A histidine on a short helix, followed closely by a pair of arginines, marks one side of the binding site on this flagellar protein from Candidatus Marinimicrobia. Beside it lie a partly hydrophobic β-sheet face and a loop near the end of the chain. The structures and binding effects described here are computational estimates, and only experiments could confirm them.

Target sequence: MDQVRSVPRTGSPGAVTDTRPASDVTPFSEILGNKIKESDGLKFSAHAVRRLDDRGIMLSQNELSRLESGVQKMVDKGAQSSLLLMDDNAYIVSVKNRTVITAMDMQAARENVFTNIDSVAFL

Starting binder, an 86-residue miniprotein: SHYDFEIEPHFDKKKKRLTVKIRNEDGETMTGSSLVKSEGDEYSEESIEDMLFVMFYPLGPEMTEEEIEEETQKAKKKTIEFLKKQ

In silico complex, binder last:
């Protein structure tokens, strides 16, 4: 069991201890804020955030990047409203506004018909 | 601000499918559909709410998300009351 103690000494150079803890899981709200600051990237409606929370869906940075890449693909194809399928969830996205409108699991998605969706991507 | 949307629900008993048309004051329309009574289950209010929210989103480009949510809840209440009469 190794212990590191810091003992101040007059007239000696001190070793700098590691001040960076292991990476912690980034809260979802902080992930969203970082994305907005970095790129005018993907946004989430308050409704979508509530659905993600209600359904216990926590998007990692990697999953957010996959969603953003999927949206960019739909932009490149000239889509305006997309259904993005990732893992076991469906995301309804306004491509025009770069905004996730809502999220649901795959079974709930199967029960609905969204006539305003003009594109689909499997991510 | 108060928005005046017309909500026209319809239910196909053979298909067990709800269809809702929403019209704004400018005459723009959006239509959505949801299965209501699949395999022994009654309608899912959350699925109807999601459908309606997705429908209102493009119809109200000047609406805040809070206003879109408010209109969604009004339309959901009307739709649920309609379904209870079916």
């Amino acid at each position: 069991m190794d212990q590191v103690r810091s003992v101040p000494r007059t007239g000696s150079p001190g070793a700098v201890t590691d001040t960076r803890p292991a990476s912690d899981v980034t809260p979802f709200s902080e992930i969203l804020g970082n994305k907005i600051k970095e790129s005018d990237g993907l946004k989430f409606s308050a409704h979508a955030v509530r659905r993600l929370d209600d359904r216990g869906i926590m998007l990692s940075q990697n999953e957010l990047s996959r969603l953003e890449s999927g949206v960019q693909k739909m932009v490149d194809k000239g889509a305006q409203s997309s259904l993005l399928l990732m893992d076991d969830n469906a995301y309804i996205v306004s491509v025009k506004n770069r905004t996730v409108i809502t999220a649901m699991d795959m079974q709930a998605a199967r029960e609905n018909v969204f006539t305003n969706i003009d594109s689909v991507a499997f991510l | 601000s108060h928005y005046d949307f017309e909500i026209e629900p319809h239910f196909d008993k053979k298909k067990k499918r709800l269809t809702v048309k929403i019209r704004n004051e400018d005459g723009e329309t959006m239509t959505g559909s949801s299965l209501v009574k699949s395999e022994g289950d009654e309608y899912s209010e959350e699925s109807i709410e999601d459908m309606l929210f997705v429908m209102f989103y493009p119809l109200g480009p000047e609406m805040t998300e809070e206003e879109i949510e408010e209109e969604t809840q009004k339309a959901k209440k009307k739709t649920i009351e309609f379904l209870k009469k079916q």

The binder lays strand 3 along the target loop, rests helix 1 on the sheet and against target H47, and approaches the same histidine with helix 2. Each trial mutates the template, the best design so far, and is compared with it.

## Trial 1: L35→K

Binder L35, on strand 3, packs against target E111. With lysine here, computed binding is about the same, and the template stays. K35 forms a backbone hydrogen bond with E111, but no salt bridge appears despite their opposite charges.

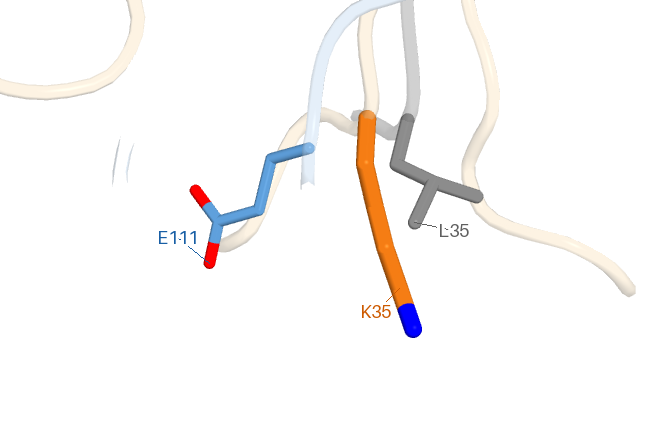
L35→K beside target E111, with the old side chain gray, the new one orange and target residues blue. Here and below, any dashes link polar atoms that lie close in one sampled model; the text counts only contacts that most of the models share.

## Trial 2: E65→M

On helix 2, binder E65 packs against target S45 and hydrogen-bonds to the backbone of A46. Methionine is predicted to bind far more weakly, and the complex can no longer be modelled reliably. A carboxylate suits the exposed backbone NH groups at the start of a helix, so the mutation probably removes a polar anchor.

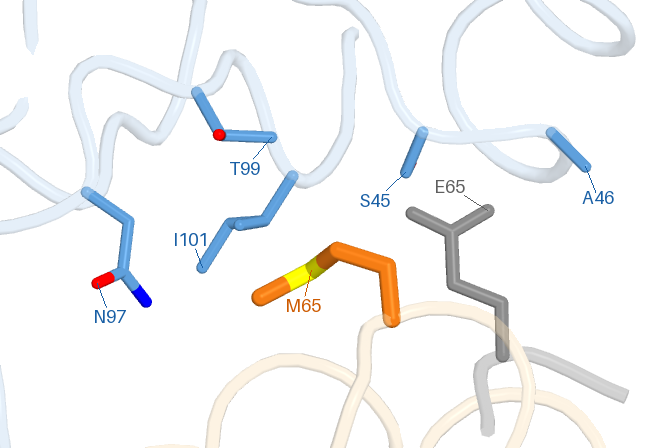
E65→M with target S45, A46, N97, T99 and I101.

## Trial 3: S47→G

Binder S47, on helix 1, only grazes target N112. Glycine is expected to leave affinity essentially unchanged and is not adopted. The contact remains marginal, suggesting that the serine contributes little.

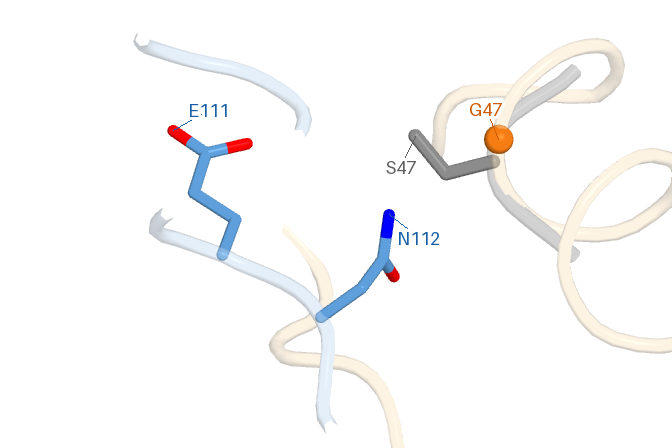
S47→G near target E111 and N112.

## Trial 4: S33→Q and P58→L

Binder S33 pairs its backbone with target V113, while P58, on helix 1, scarcely reaches target N116. Together the mutations are computed to be favorable, and both enter the template.

Q33 keeps the backbone pairing, and L58 packs on target I101. Binder V54 also gains I101, though it loses a backbone hydrogen bond to N116, and binder Y57 reaches target T99. Better hydrophobic coverage of the sheet is a plausible cause, but neither mutation is tested alone.

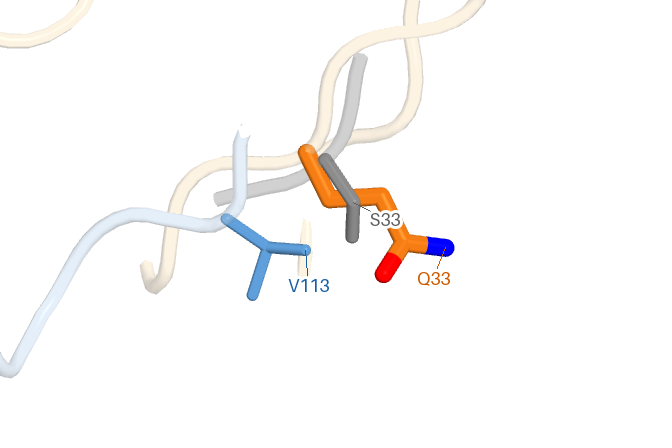
S33→Q beside target V113.

## Trial 5: F53→I

Binder F53, on helix 1, packs against both target H47 and I101. Isoleucine is expected to reduce affinity, so phenylalanine stays. I53 touches only H47, and neighboring binder Y57 shifts toward target S45, giving up S94 and N97. The shorter, branched side chain seems unable to span the gap between the target's helix and sheet.

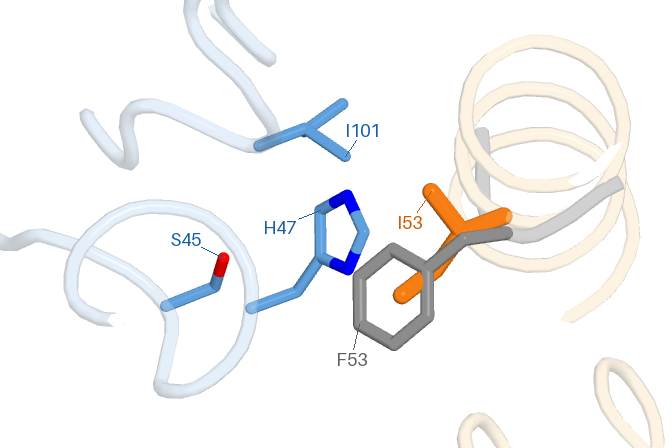
F53→I with target S45, H47 and I101.

## Trial 6: Y57→I

One helical turn along, binder Y57 lies across target S94, T99 and I101 and hydrogen-bonds to N97. With isoleucine, computed binding goes down sharply, and no dependable bound arrangement emerges. Hydrophobicity alone appears insufficient here, perhaps because a broad ring covers the sheet better.

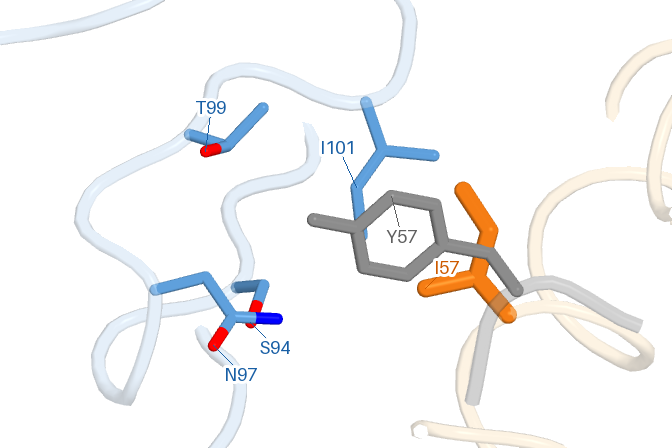
Y57→I with target S94, N97, T99 and I101.

## Trial 7: F53→S

Serine now replaces the binder ring that bridges target H47 and I101. This is expected to hurt binding severely. S53 retains H47 but misses I101, and binder Y57 loses its bond to N97. So small a side chain probably leaves a hollow in the interface.

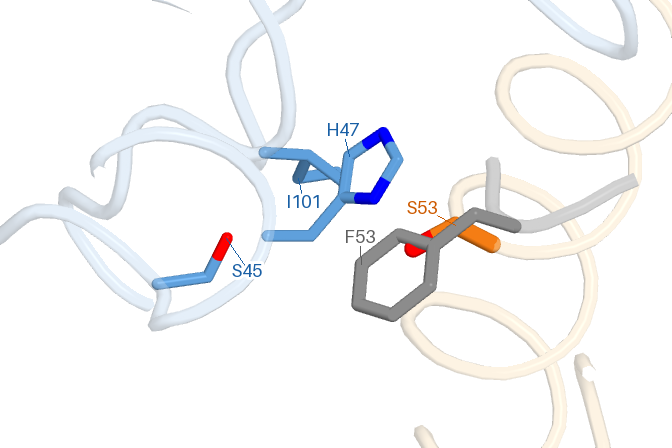
F53→S with target S45, H47 and I101.

## Trial 8: Y57→S and E69→L

Binder Y57 covers the sheet around target I101, and E69, on helix 2, forms a salt bridge with target R50. The double mutant is predicted to bind much more weakly and is set aside.

S57 keeps only I101, L69 makes no lasting contact, and binder D50 loses its hydrogen bond to target T102. New contacts elsewhere do not compensate. Trial 6 makes the missing ring a likely cause, but the salt bridge's share cannot be separated.

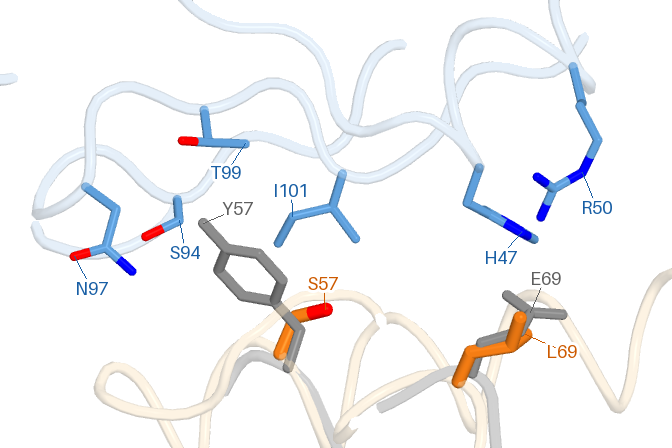
Y57→S and E69→L with target H47, R50, S94, N97, T99 and I101.

## Trial 9: T31→S and L58→R

On strand 3, binder T31 makes a backbone hydrogen bond to target T115, while L58 packs on target I101. Computed binding hardly moves, and neither mutation is kept.

S31 merely brushes target N116. R58 gives up I101 but packs on N116 and hydrogen-bonds to its backbone and to target S81. Polar gains may offset lost packing, although the pairing obscures each mutation's effect.

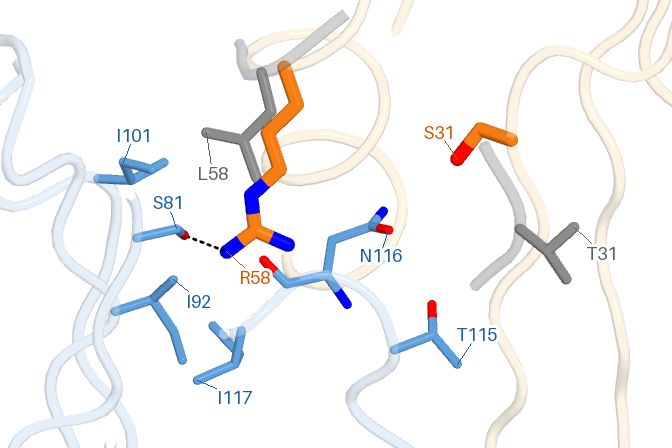
L58→R and T31→S with target S81, I92, I101, T115, N116 and I117.

## Trial 10: E49→R

Binder E49, on helix 1, forms a salt bridge with target R51. Reversing its charge is computed to be strongly unfavorable, so glutamate remains. The bridge disappears and R49 sits close to target R50, where repulsion between positive charges probably adds to the cost.

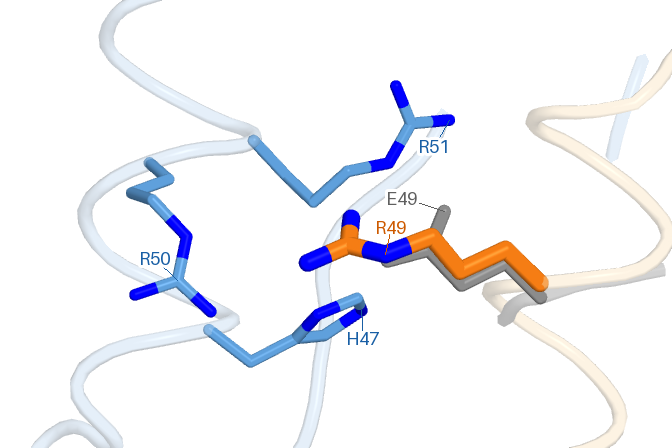
E49→R with target H47, R50 and R51.

## Trial 11: F53→L

Leucine offers a different hydrophobic shape for the space that binder F53 fills between target H47 and I101. It is expected to reduce affinity greatly.

L53 touches both residues, so those contacts do not explain the loss. As with isoleucine, however, binder Y57 moves from target S94 and N97 toward S45. The flat phenyl ring may provide a closer fit while also positioning its neighbor.

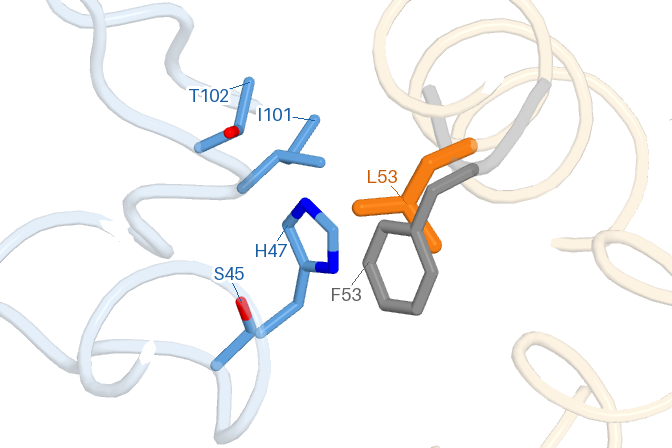
F53→L with target S45, H47, I101 and T102.

## Trial 12: T31→M

Binder T31, with its backbone bond to target T115, now changes alone. Methionine is expected to enhance affinity, and this design becomes the template.

M31 packs on target N116, taking over from binder M30. Binder G32 gains backbone hydrogen bonds to T115 and N116, and Q33 replaces S34 as the hydrogen-bond partner of target N112, while L35 leaves E111. The long, flexible side chain may let the strand settle more closely along the loop.

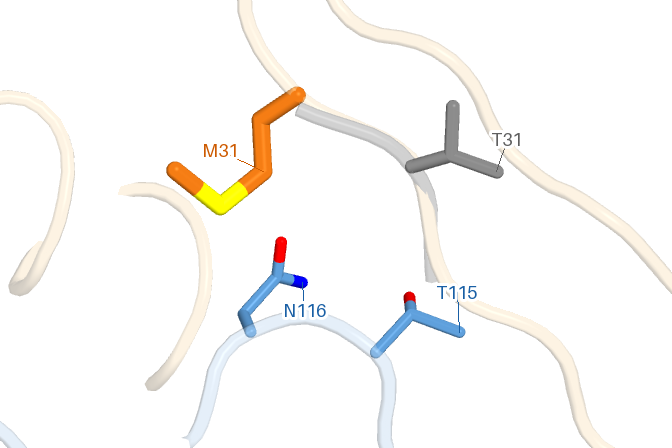
T31→M beside target T115 and N116.

## Trial 13: F53→I

Isoleucine is tried again, this time in the M31 template, where binder F53 still touches target H47 and I101. Computed binding goes down steeply. Again I101 is lost and binder Y57 shifts toward target S45, suggesting that the altered strand cannot substitute for the ring.

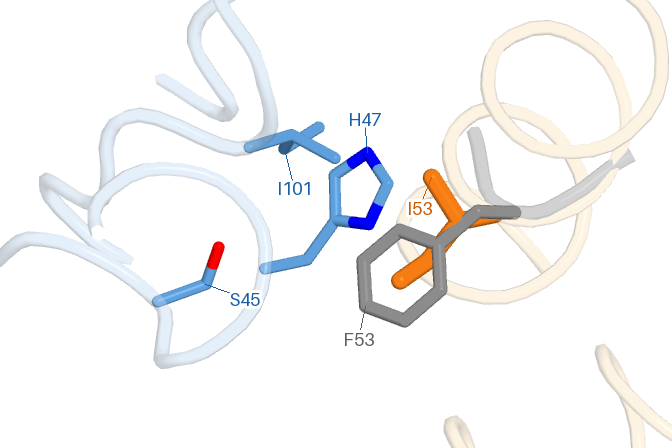
F53→I in the M31 template, with target S45, H47 and I101.

## Trial 14: L58→S

Binder L58 now packs against target S81, I101 and N116. Serine is predicted to bind more weakly, so leucine stays. S58 hydrogen-bonds to N116 but loses the packing, and binder G32 and Q33 lose hydrogen bonds to the loop. Leucine's bulk may help hold that loop against strand 3.

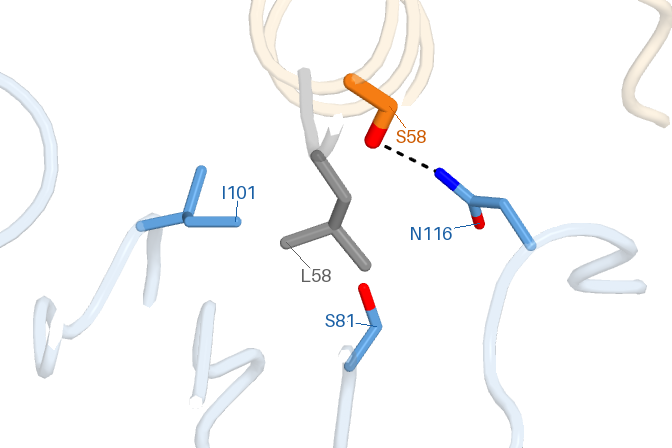
L58→S with target S81, I101 and N116.

## Trial 15: L58→W

Tryptophan puts a larger side chain where binder L58 meets target S81, I101 and N116. The change is computed to be unfavorable and is dropped. W58 keeps S81 and I101 and adds S94, but leaves N116, and the same strand hydrogen bonds vanish as with serine. Fit at the junction of sheet and loop seems to matter more than sheer size.

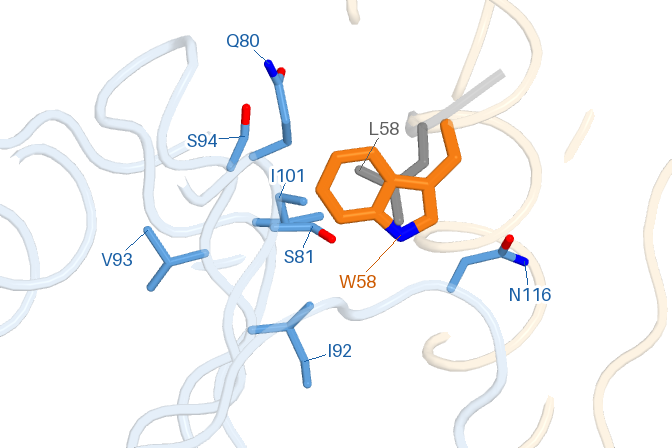
L58→W with target Q80, S81, I92, V93, S94, I101 and N116.

## Trial 16: Y57→F

Binder Y57 packs on target S94 and I101 and hydrogen-bonds to N97. Removing its hydroxyl is computed to be roughly neutral, and the template keeps tyrosine.

F57 covers S94, T99 and I101 without the N97 bond. The ring therefore appears to be the important part, and loss of that bond is unlikely by itself to explain the position 53 results.

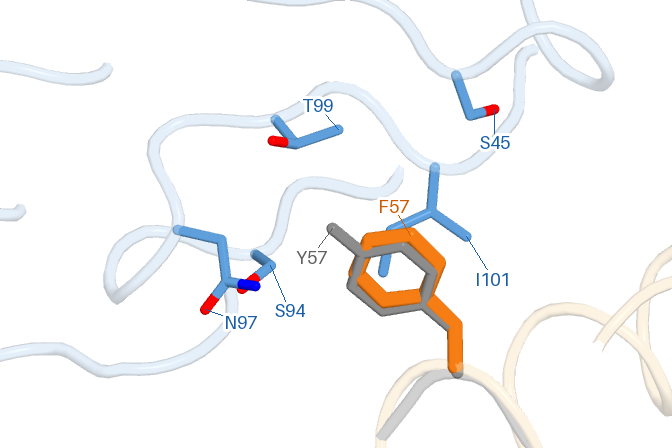
Y57→F with target S45, S94, N97, T99 and I101.

## Trial 17: D50→W and E69→Q

Binder D50, on helix 1, hydrogen-bonds to target H47 and T102 and forms a salt bridge with R51, while E69 pairs with target R50. The combination is expected to hurt binding greatly, and it yields no trustworthy model of the complex. Both negative charges are gone, and tryptophan may crowd a polar site, but the blame cannot be divided.

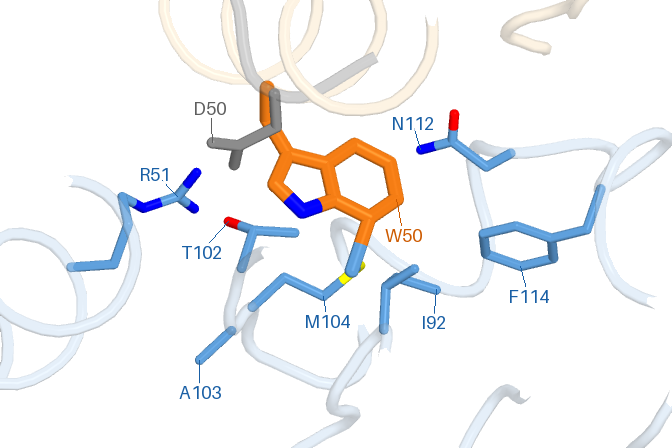
D50→W with target R51, I92, T102, A103, M104, N112 and F114.

## What the target wants

The best design comes from trial 12 and carries T31→M, S33→Q and P58→L. It is predicted to bind far more tightly than the starting binder, with a confidently modelled interface.

Final binder: SHYDFEIEPHFDKKKKRLTVKIRNEDGETMMGQSLVKSEGDEYSEESIEDMLFVMFYLLGPEMTEEEIEEETQKAKKKTIEFLKKQ

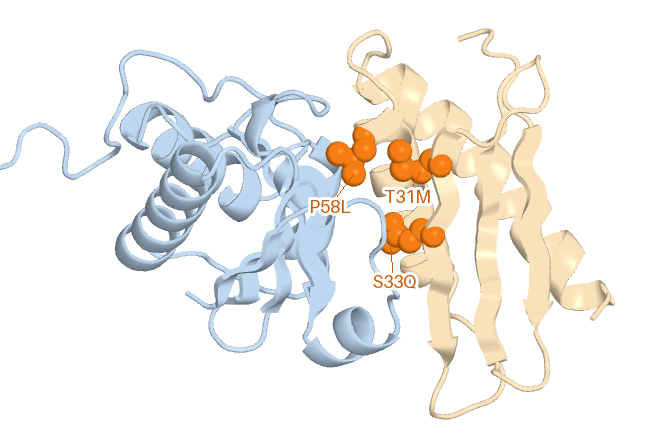
The final complex, with the target pale blue, the binder pale orange and side chains that differ from the start as orange spheres.

The predictions favor an aromatic center on binder helix 1: phenylalanine at 53 between target H47 and I101, and tyrosine or phenylalanine at 57 over the sheet. Leucine suits position 58, where sheet meets loop. Along strand 3, they favor methionine at 31 against target N116 and backbone pairing with the loop, while position 35 tolerates lysine.

Around the target's basic helix, the models favor retaining the binder's acids: E49 facing R51, and E65 against the backbone at the helix's start. D50 and E69 also make salt bridges, though they are changed only alongside other mutations. The changes predicted to weaken binding, and so best avoided, are a positive charge at 49, methionine at 65, loss of the ring at 53 or 57, and a side chain as small as serine or as bulky as tryptophan at 58.